Student: The target is the phosphocarrier protein HPr from Bacillota: MTQRTVTIKTSLDARQAAYFVQTASKFNSEIQVSVEDKKINAKSIMGTIALNMKEGQTATIFADGADEALAVEELAAVLC

The starting antibody Fv, numbered sequentially along each chain, is: VH: EVQLVESGGGLVQPGGSLRLSCAASGFSVSNYQMHWVRQAPGKGLEWVAEFDPNDGKTYYADSVKGRFTISADTSKNTAYLQMNSLRAEDTAVYYCARDNLGYGGLGILIGFDYWGQGTLVTVSS VL: DIQMTQSPSSLSASVGDRVTITCRASQSVKTVLAWYQQKPGKAPKLLIYSASTLQSGVPSRFSGSRSGTDFTLTISSLQPEDFATYYCQQQLFVPLTFGQGTKVEIK

Here is the predicted structure of the unmutated complex.
Amino acid sequence: MTQRTVTIKTSLDARQAAYFVQTASKFNSEIQVSVEDKKINAKSIMGTIALNMKEGQTATIFADGADEALAVEELAAVLC
Amino acid sequence: EVQLVESGGGLVQPGGSLRLSCAASGFSVSNYQMHWVRQAPGKGLEWVAEFDPNDGKTYYADSVKGRFTISADTSKNTAYLQMNSLRAEDTAVYYCARDNLGYGGLGILIGFDYWGQGTLVTVSS
Amino acid sequence: DIQMTQSPSSLSASVGDRVTITCRASQSVKTVLAWYQQKPGKAPKLLIYSASTLQSGVPSRFSGSRSGTDFTLTISSLQPEDFATYYCQQQLFVPLTFGQGTKVEIK
């Protein structure tokens, strides 16, 4: 299991959230994202929208699986 | 069956106003982002406006900011484009289009998968 | 704002030819790019989304690819019904800008 914390550079509107979920869905790992004590499945569009990620907030990406390191790296790049 | 039908185009003088309607069927406008795209005669496509049903936010091209207002009426399942202070350069066919980024949509970046037939707006003296 | 620059602006080709149209973004739009076909007097029709995914009902002779900020639409064997103008559009950042279009004429 790997995790990475990043500062969100661009607030996620529905368009940005859809791209994030699409990116997460490429990986076989189980992936979660936490913002302000809310933790959701990164492959869920409704969960990702509900997180309401805003510029300047801190997000932590958790990945568990064979491709966990690459998953964390790519998703961090989407947020920052 | 998804359909979008624009109406309200016509001839109007500079400085005038016009309201375009986009009647939707086969889906709810409360569940999808709605857009207006225009095309001047012999020219390319220009994105004009976006209505996001998730939070009611609107976005506009710089060329129309302050003059055009996009809105939606869920009881009539219709999107609107209110056009004020019209100019000759606003002459175009106006299309409405659907985007899959609304609350009840797929949440997938598919682009504009359904378009109306367009309505012509002519601004001349 | 992100500028989308298409090339060529027009081309002529024969039935059966391989046709390539390119679109360059002024900055990264990741893979969030759509291609549209528009015939005279008609609304645009979505061909490809997410740079390379074929929309349902679109013939397999159409394909899309990406290299960084450069995107390509390819028609592997041009057919008479492919006479149209083609537009790219980035959909990652508002305003959702279109390329200026590429007119494909059949010889």
């Amino acid at each position: 299991m790997t995790q990475r914390t990043v500062t969100i550079k661009t607030s996620l509107d529905a368009r940005q959230a859809a791209y994030f979920v699409q990116t997460a869905s490429k990986f076989n790992s189980e992936i979660q994202v936490s913002v302000e004590d809310k933790k959701i499945n990164a492959k869920s569009i409704m969960g990702t929208i509900a997180l309401n990620m805003k510029e300047g907030q801190t997000a932590t990406i958790f990945a568990d699986g064979a491709d966990e390191a690459l998953a964390v790296e790519e998703l961090a790049a989407v947020l920052c | 069956e998804v359909q979008l039908v624009e109406s309200g185009g016509g001839l109007v003088q500079p400085g005038g106003s016009l309201r375009l309607s986009c009647a939707a069927s086969g889906f709810s406008v409360s569940n999808y982002q709605m857009h207006w795209v225009r095309q001047a005669p012999g020219k390319g496509l220009e994105w004009v406006a976006e209505f996001d049903p998730n939070d009611g936010k609107t976005y506009y091209a710089d060329s129309v900011k302050g003059r055009f207002t996009i809105s939606a009426d869920t009881s009539k399942n219709t999107a609107y484009l209110q056009m004020n202070s019209l100019r000759a350069e606003d002459t175009a066919v106006y299309y409405c289009a659907r985007d899959n980024l609304g609350y009840g949509g797929l949440g997938i970046l598919i682009g504009f998968d359904y378009w109306g037939q367009g309505t012509l707006v002519t601004v001349s003296s | 704002d992100i500028q989308m620059t298409q090339s060529p602006s027009s081309l002529s080709a024969s039935v059966g030819d391989r046709v390539t149209i390119t679109c360059r973004a002024s900055q990264s739009v990741k893979t969030v790019l759509a291609w549209y076909q528009q015939k005279p007097g008609k609304a645009p029709k979505l061909l490809i989304y997410s740079a390379s995914t074929l929309q349902s009902g679109v013939p397999s002779r159409f394909s899309g690819s990406r290299s960084g900020t450069d995107f390509t639409l390819t028609i592997s064997s041009l057919q008479p019904e492919d006479f149209a103008t083609y537009y790219c559009q980035q959909q990652l950042f508002v305003p959702l800008t279109f390329g200026q279009g590429t007119k494909v004429e059949i010889k």

Tutor: All structures and effects on binding here are computed predictions, not measurements.

Student: What does heavy-chain L106F + light-chain L96E do?

Tutor: Computed binding goes down. Heavy-chain Leu106 in CDR-H3 has no steady contact, while light-chain Leu96 in CDR-L3 packs against HPr's Arg15. Glutamate might seem a natural partner for arginine, but the mutant's pose is too uncertain to blame either change. The starting design remains the current lead.

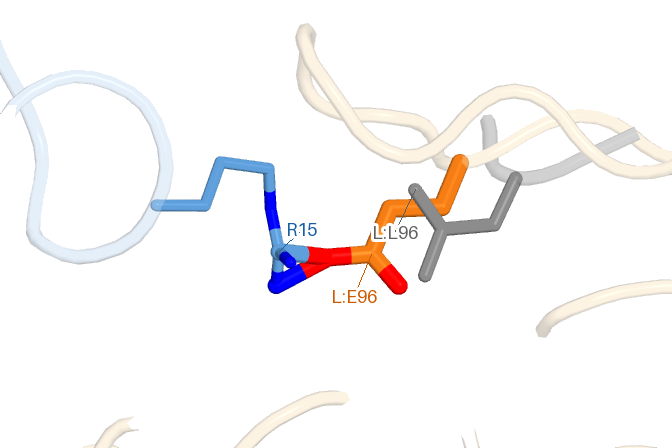
Light-chain L96E beside target Arg15, with the old side chain gray, the new one orange and target residues blue. Dashes in these pictures mark polar contacts in a single prediction; a bond that most other predictions lack is treated as absent in the text.

Student: And heavy-chain L101I?

Tutor: Predicted affinity is essentially unchanged, so the mutation is left behind. This CDR-H3 side chain stays hydrophobic but branches nearer the backbone, trading contact with HPr's Arg15 for Ala14.

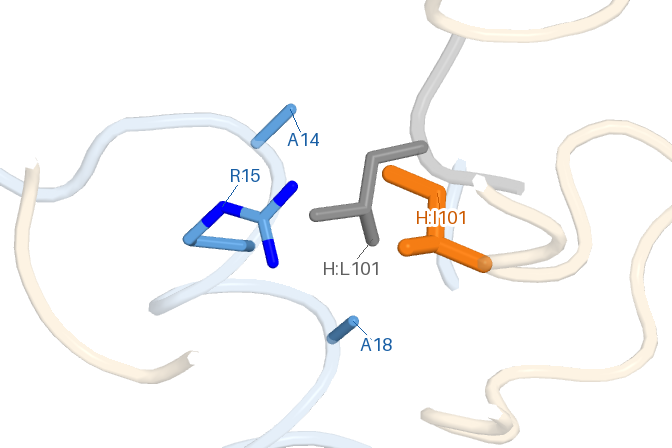
Heavy-chain L101I with target Ala14, Arg15 and Ala18.

Student: What about heavy-chain L109F + light-chain L92D?

Tutor: Predicted affinity decreases. Heavy-chain Leu109 in CDR-H3 rests on HPr's Ala18 and Tyr19. Light-chain Leu92 in CDR-L3 also meets Tyr19 and makes a backbone hydrogen bond to Gln16. Bulk or charge may disturb this nonpolar patch, but there is no reliable pose to check.

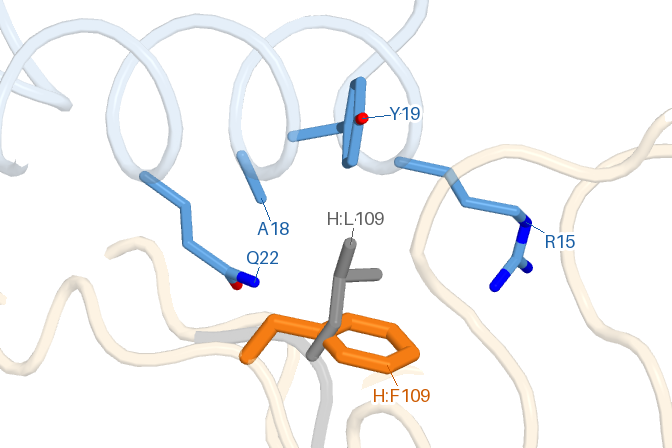
Heavy-chain L109F, overlaid on the earlier pose, with target Arg15, Ala18, Tyr19 and Gln22.

Student: Heavy-chain Y103Q + light-chain F93Y?

Tutor: Computed binding holds level, and neither mutation stays. Heavy-chain Tyr103 in CDR-H3 only grazes HPr's Met46, and light-chain Phe93 in CDR-L3 brushes Arg15 and Gln16. There may be little to lose, though the mutant's placement is uncertain.

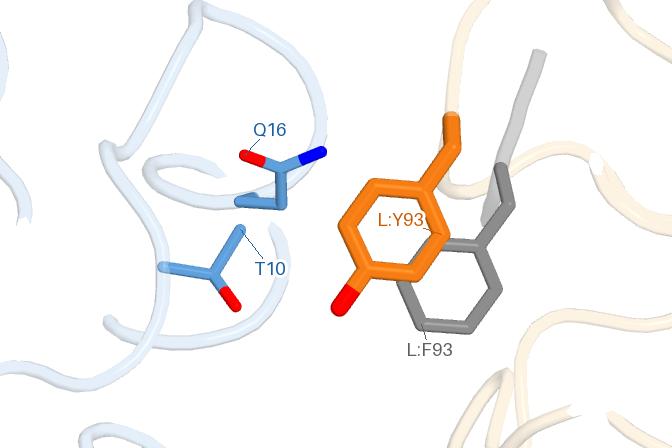
Light-chain F93Y with target Thr10 and Gln16.

Student: How does heavy-chain L109R + light-chain L96W fare?

Tutor: Computed binding goes down. The leucines against HPr's Ala18, Tyr19 and Arg15 give way to a charge and a bulky ring. Either might fit poorly, but no dependable pose emerges.

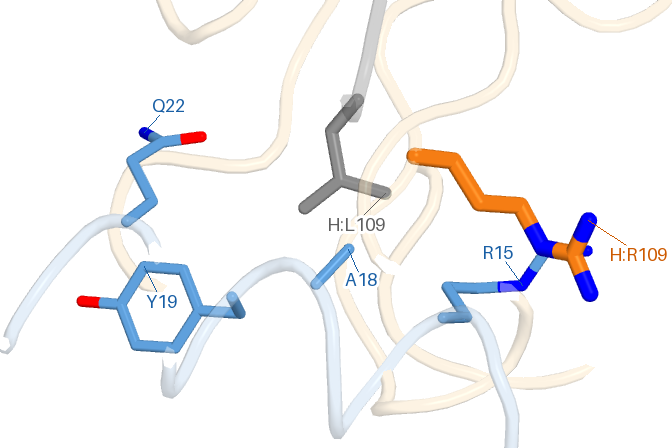
Heavy-chain L109R, overlaid on the earlier pose, with target Arg15, Ala18, Tyr19 and Gln22.

Student: What happens with light-chain S50Q + Q91Y?

Tutor: Predicted affinity increases, making this the current lead. In CDR-L2, Ser50 hardly reaches HPr's Gln22, whereas the longer glutamine hydrogen-bonds to it. In CDR-L3, Tyr91 preserves the backbone hydrogen bond to Arg15. Heavy-chain His35 also gains a hydrogen bond to Arg15, and heavy-chain Tyr103 settles against Ile45. Either mutation could be responsible.

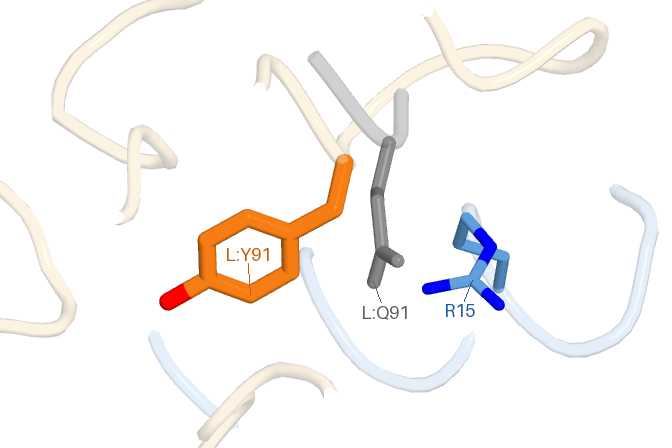
Light-chain Q91Y with target Arg15.

Student: And heavy-chain G102A + Y103G?

Tutor: Computed binding goes down. In the current lead, Gly102 skims HPr's Ile45, and Tyr103 lies against Ile45 and Ile49. Neither replacement holds a steady contact, and new packing elsewhere on the target's Gln16 and Gln22 does not compensate. Losing the ring plausibly uncovers a hydrophobic patch, though alanine may also alter the loop.

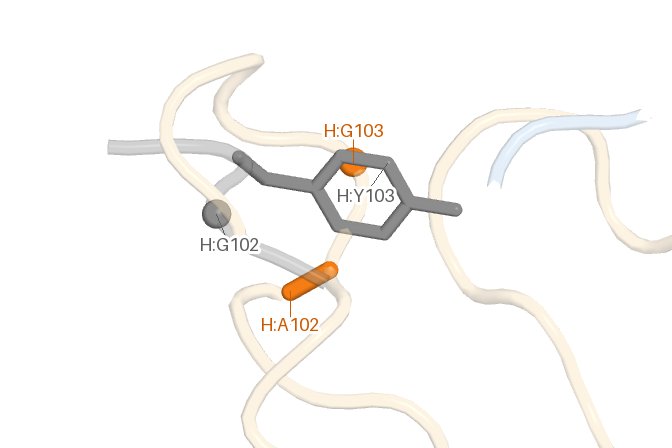
Heavy-chain G102A + Y103G, with the old binder overlaid on the new pose and no target residue near enough to draw.

Student: Heavy-chain L101F + G107D?

Tutor: Predicted affinity decreases. Phe101 meets HPr's Ala14 and Arg15, as leucine does in the current lead. Gly107 in CDR-H3 lightly touches Ala18, Val21 and Gln22, but aspartate finds no steady partner on that largely nonpolar surface. Despite extra packing nearby, heavy-chain His35 and Leu109 lose hydrogen bonds to Arg15 and Gln22, which may explain the drop.

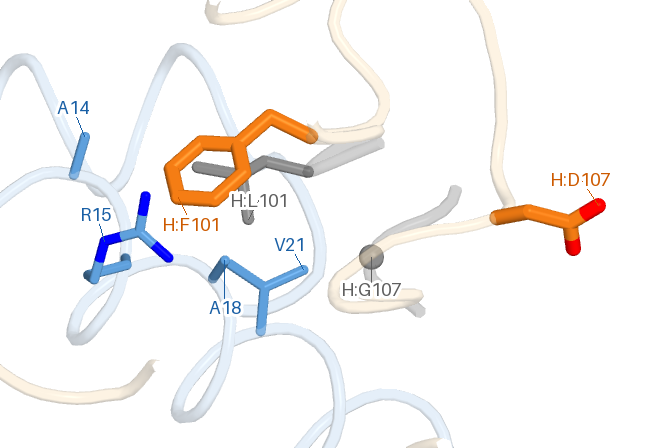
Heavy-chain L101F + G107D with target Ala14, Arg15, Ala18 and Val21.

Student: What does heavy-chain D99E do?

Tutor: Computed binding goes up, and this becomes the current lead. The CDR-H3 acid keeps its salt bridge to HPr's Arg15 with a longer reach, perhaps letting the loops reseat. Heavy-chain Asn54 now packs against Ile49, Ile108 against Ala18, and Tyr103 against Met46 instead of Ile45. The gain comes even though heavy-chain Gln33 and His35 lose their hydrogen bonds to Arg15.

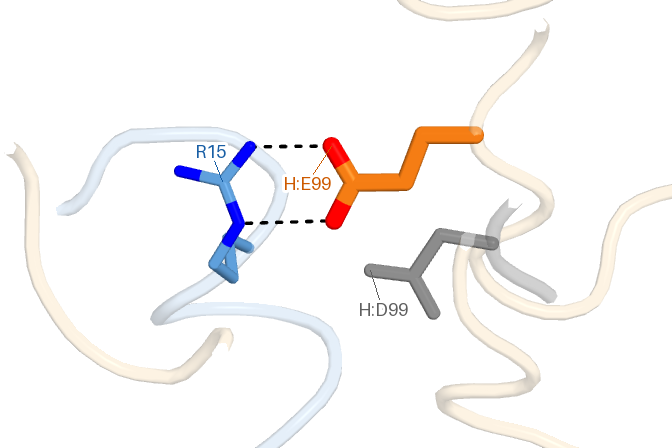
Heavy-chain D99E with target Arg15.

Student: What about heavy-chain L101I + light-chain Q50R?

Tutor: Predicted affinity increases greatly, so both join the current lead. Heavy-chain Ile101 covers HPr's Ala14, Arg15 and Ala18, like the leucine it replaces. Light-chain Arg50 lies against Gln22 rather than hydrogen-bonding to it. Heavy-chain Gln33 regains its bond to Arg15 and Tyr103 regains Ile45, while Asn54 leaves Ile49. The overall fit may be better, but this pair cannot apportion the credit.

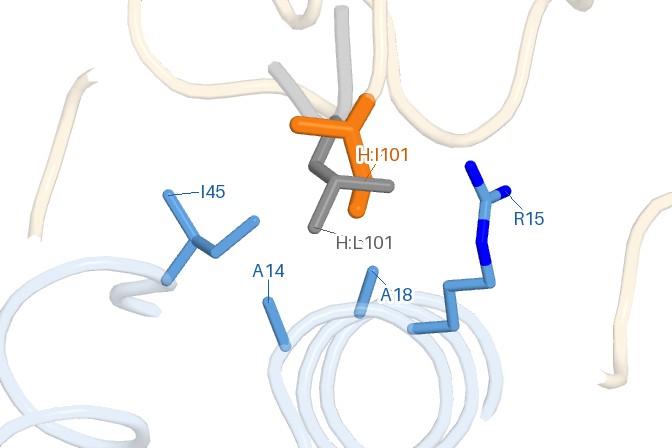
Heavy-chain L101I with target Ala14, Arg15, Ala18 and Ile45.

Student: Light-chain K30R + F93H?

Tutor: Computed binding stays about the same, and the current lead stands. In CDR-L1, Arg30 keeps lysine's packing on HPr's Tyr19 and adds a hydrogen bond to the Val78 backbone. His93 hydrogen-bonds to Gln16, where phenylalanine packs, but light-chain Leu92 loses its own bond to Gln16. These changes may cancel.

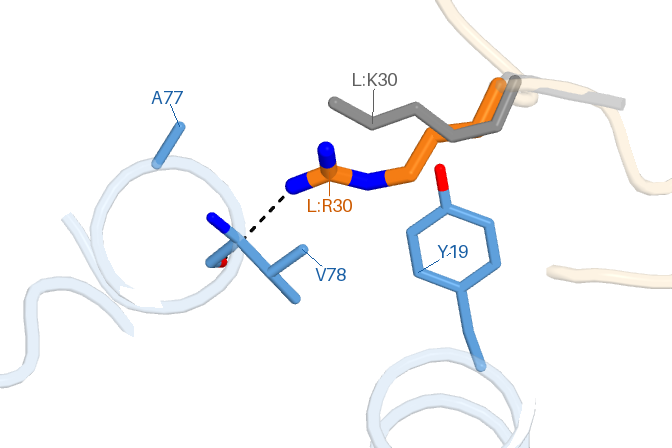
Light-chain K30R with target Tyr19, Ala77 and Val78.

Student: How about heavy-chain Y103I + light-chain R50Y?

Tutor: Computed binding goes down sharply. Heavy-chain Ile103 retains HPr's Met46 and Ile49 but misses Ile45, perhaps lacking tyrosine's reach. Light-chain Tyr50 still packs against Gln22. Hydrogen bonds to the target's Arg15 and Gln16 vanish, and heavy-chain Lys57 approaches its similarly charged Lys54, suggesting a broadly poorer fit.

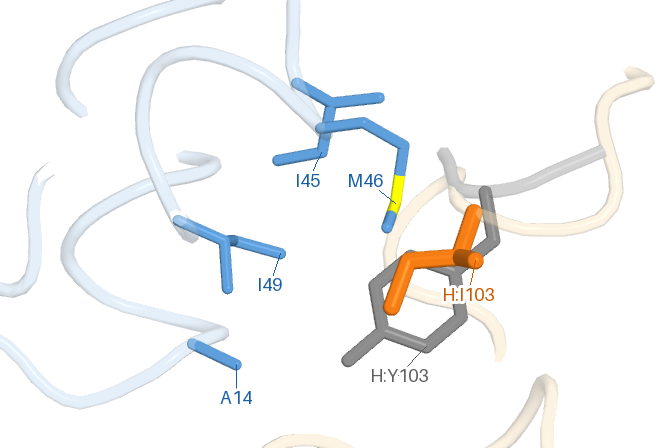
Heavy-chain Y103I with target Ala14, Ile45, Met46 and Ile49.

Student: And light-chain K30R alone?

Tutor: Predicted affinity barely moves, so lysine stays. Both long, positive side chains lie against HPr's Tyr19, and the bond to Val78 does not appear here.

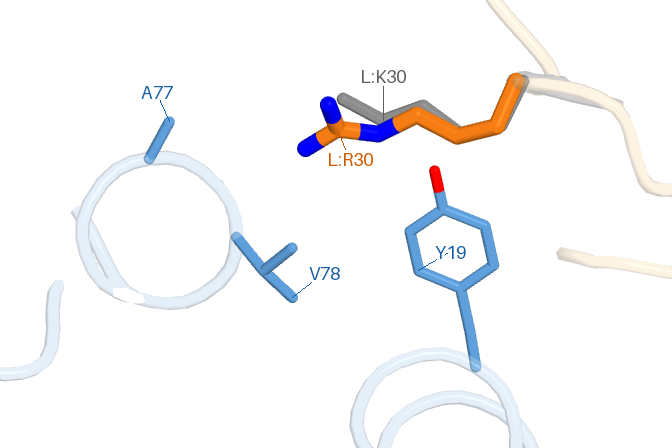
Light-chain K30R with target Tyr19, Ala77 and Val78.

Student: What happens with heavy-chain E50W + light-chain K30Y?

Tutor: There is a large decrease in predicted affinity. Heavy-chain Glu50 in CDR-H2 forms a salt bridge with HPr's Arg15, whereas tryptophan merely packs against Asp13 and Arg15. Heavy-chain Gln33 and Ile101 also lose hold of that arginine. Light-chain Tyr30 still meets Tyr19, so the missing acid is the likelier cause, though it is not isolated.

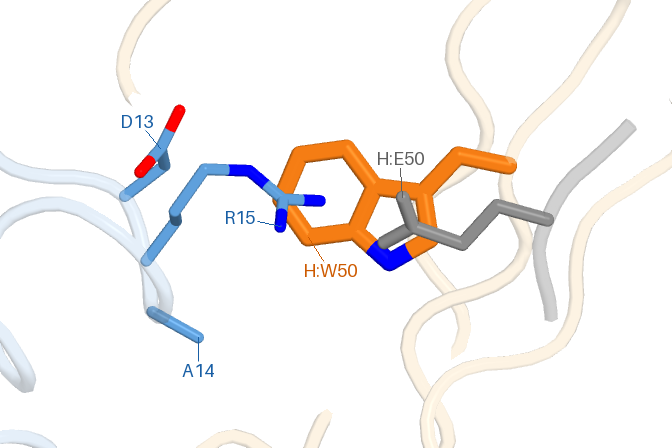
Heavy-chain E50W with target Asp13, Ala14 and Arg15.

Student: Heavy-chain Q33D + light-chain R50S?

Tutor: Computed binding goes down steeply. In CDR-H1, Asp33 turns a hydrogen bond with HPr's Arg15 into a salt bridge, while the short light-chain Ser50 scarcely reaches Gln22. Heavy-chain Ile101 loses Arg15 and Ala18, and Ile108 loses Ala18. Another acid may add little where Arg15 is already paired, while the lost packing may cost more.

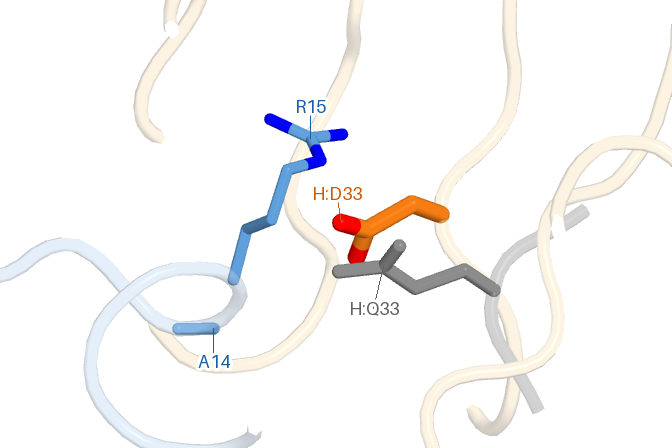
Heavy-chain Q33D with target Ala14 and Arg15.

Student: What about heavy-chain I101L + light-chain F93H?

Tutor: Predicted affinity decreases. Heavy-chain Leu101 touches the same target residues as isoleucine, and light-chain His93 hydrogen-bonds to HPr's Gln16. However, heavy-chain Gln33 releases Arg15 and Tyr103 leaves Ile45, undoing contacts that arrived with Ile101.

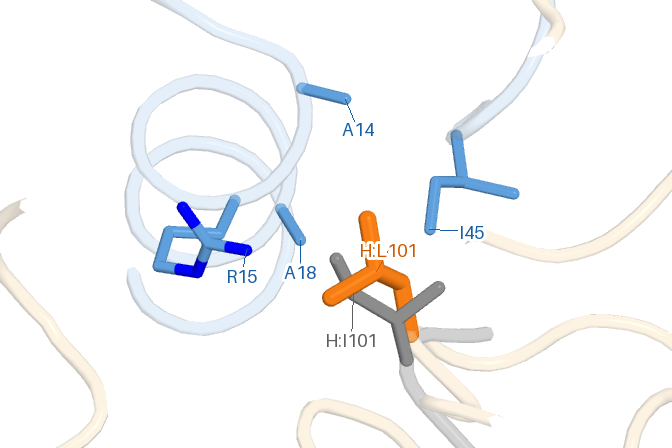
Heavy-chain I101L with target Ala14, Arg15, Ala18 and Ile45.

Student: And heavy-chain L109V + light-chain L92N?

Tutor: Computed binding goes far down. Both leucines against HPr's Tyr19 are replaced, one by a shorter side chain and one by a polar one. That may leave the ring poorly covered, but the pose is too doubtful to confirm it.

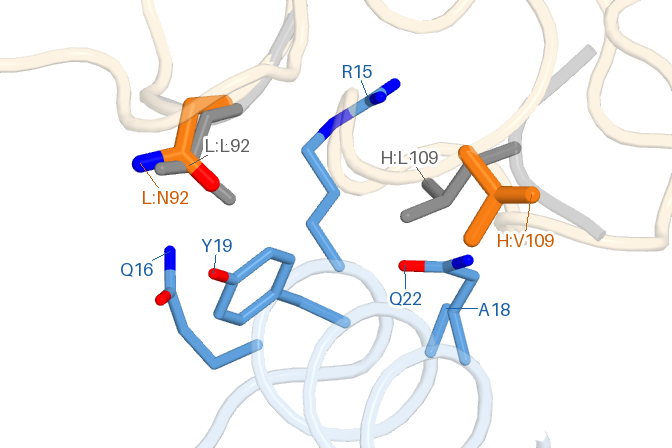
Heavy-chain L109V + light-chain L92N, overlaid on the earlier pose, with target Arg15, Gln16, Ala18, Tyr19 and Gln22.

Student: What does light-chain F93H do alone?

Tutor: Predicted affinity is about level, so phenylalanine stays. Packing against HPr's Gln16 and hydrogen-bonding to it seem interchangeable here. This points to I101L as the cause of the decrease when the two are paired. Isoleucine appears to help in this setting, although it makes no difference in the starting design.

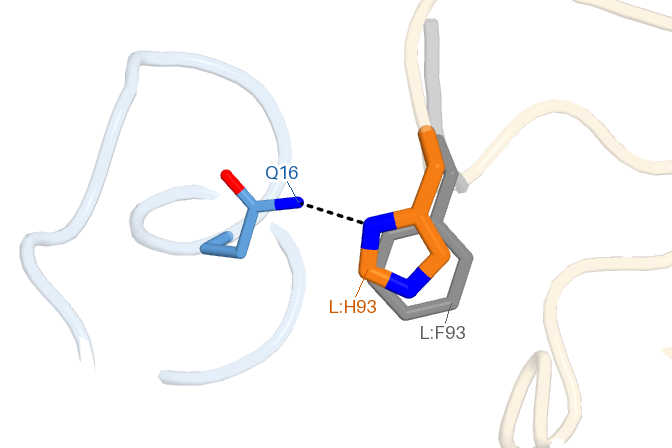
Light-chain F93H with target Gln16.

Student: Which design is best overall?

Tutor: The one carrying heavy-chain D99E + L101I and light-chain S50R + Q91Y. Its predicted affinity is far above the start, and its modelled interface is confident.

Its sequence is: VH: EVQLVESGGGLVQPGGSLRLSCAASGFSVSNYQMHWVRQAPGKGLEWVAEFDPNDGKTYYADSVKGRFTISADTSKNTAYLQMNSLRAEDTAVYYCARENIGYGGLGILIGFDYWGQGTLVTVSS VL: DIQMTQSPSSLSASVGDRVTITCRASQSVKTVLAWYQQKPGKAPKLLIYRASTLQSGVPSRFSGSRSGTDFTLTISSLQPEDFATYYCQQYLFVPLTFGQGTKVEIK

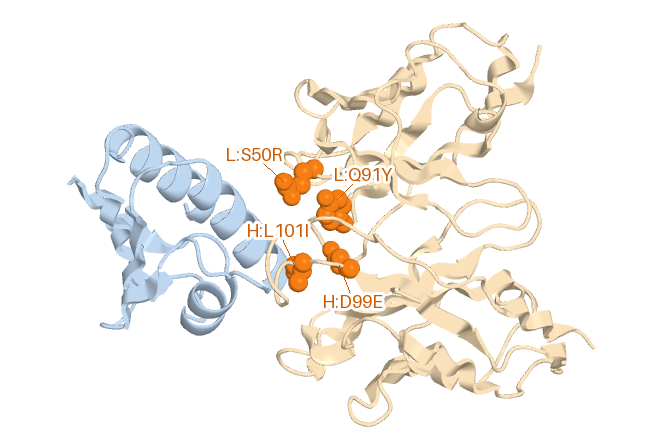
The whole final complex, with HPr pale blue, the antibody pale orange and side chains that differ from the start as orange spheres.

Student: So what does HPr want from a binder?

Tutor: The predictions favor surrounding its Arg15 with heavy-chain acids Glu50 and Glu99, a hydrogen bond from heavy-chain Gln33, and light-chain Tyr91's backbone and Leu96's side chain.

They also favor hydrophobic cover for the helical surface nearby. Heavy-chain Ile101, Ile108 and Leu109 span the target's Ala14, Ala18, Tyr19 and Val21, while the ring of heavy-chain Tyr103 covers Ile45, Met46 and Ile49. Light-chain Lys30, Val32 and Leu92 pack around Tyr19, and the long light-chain Arg50 reaches Gln22. Light-chain position 30 tolerates lysine or arginine, and 93 phenylalanine or histidine.

The predictions argue against removing an acid beside Arg15, shrinking heavy-chain Tyr103 or light-chain Arg50, or changing the size or polarity of the leucines around Tyr19, though that evidence comes from paired mutations. An added hydrogen bond or salt bridge is no guarantee of better computed binding, especially when the surrounding packing is lost.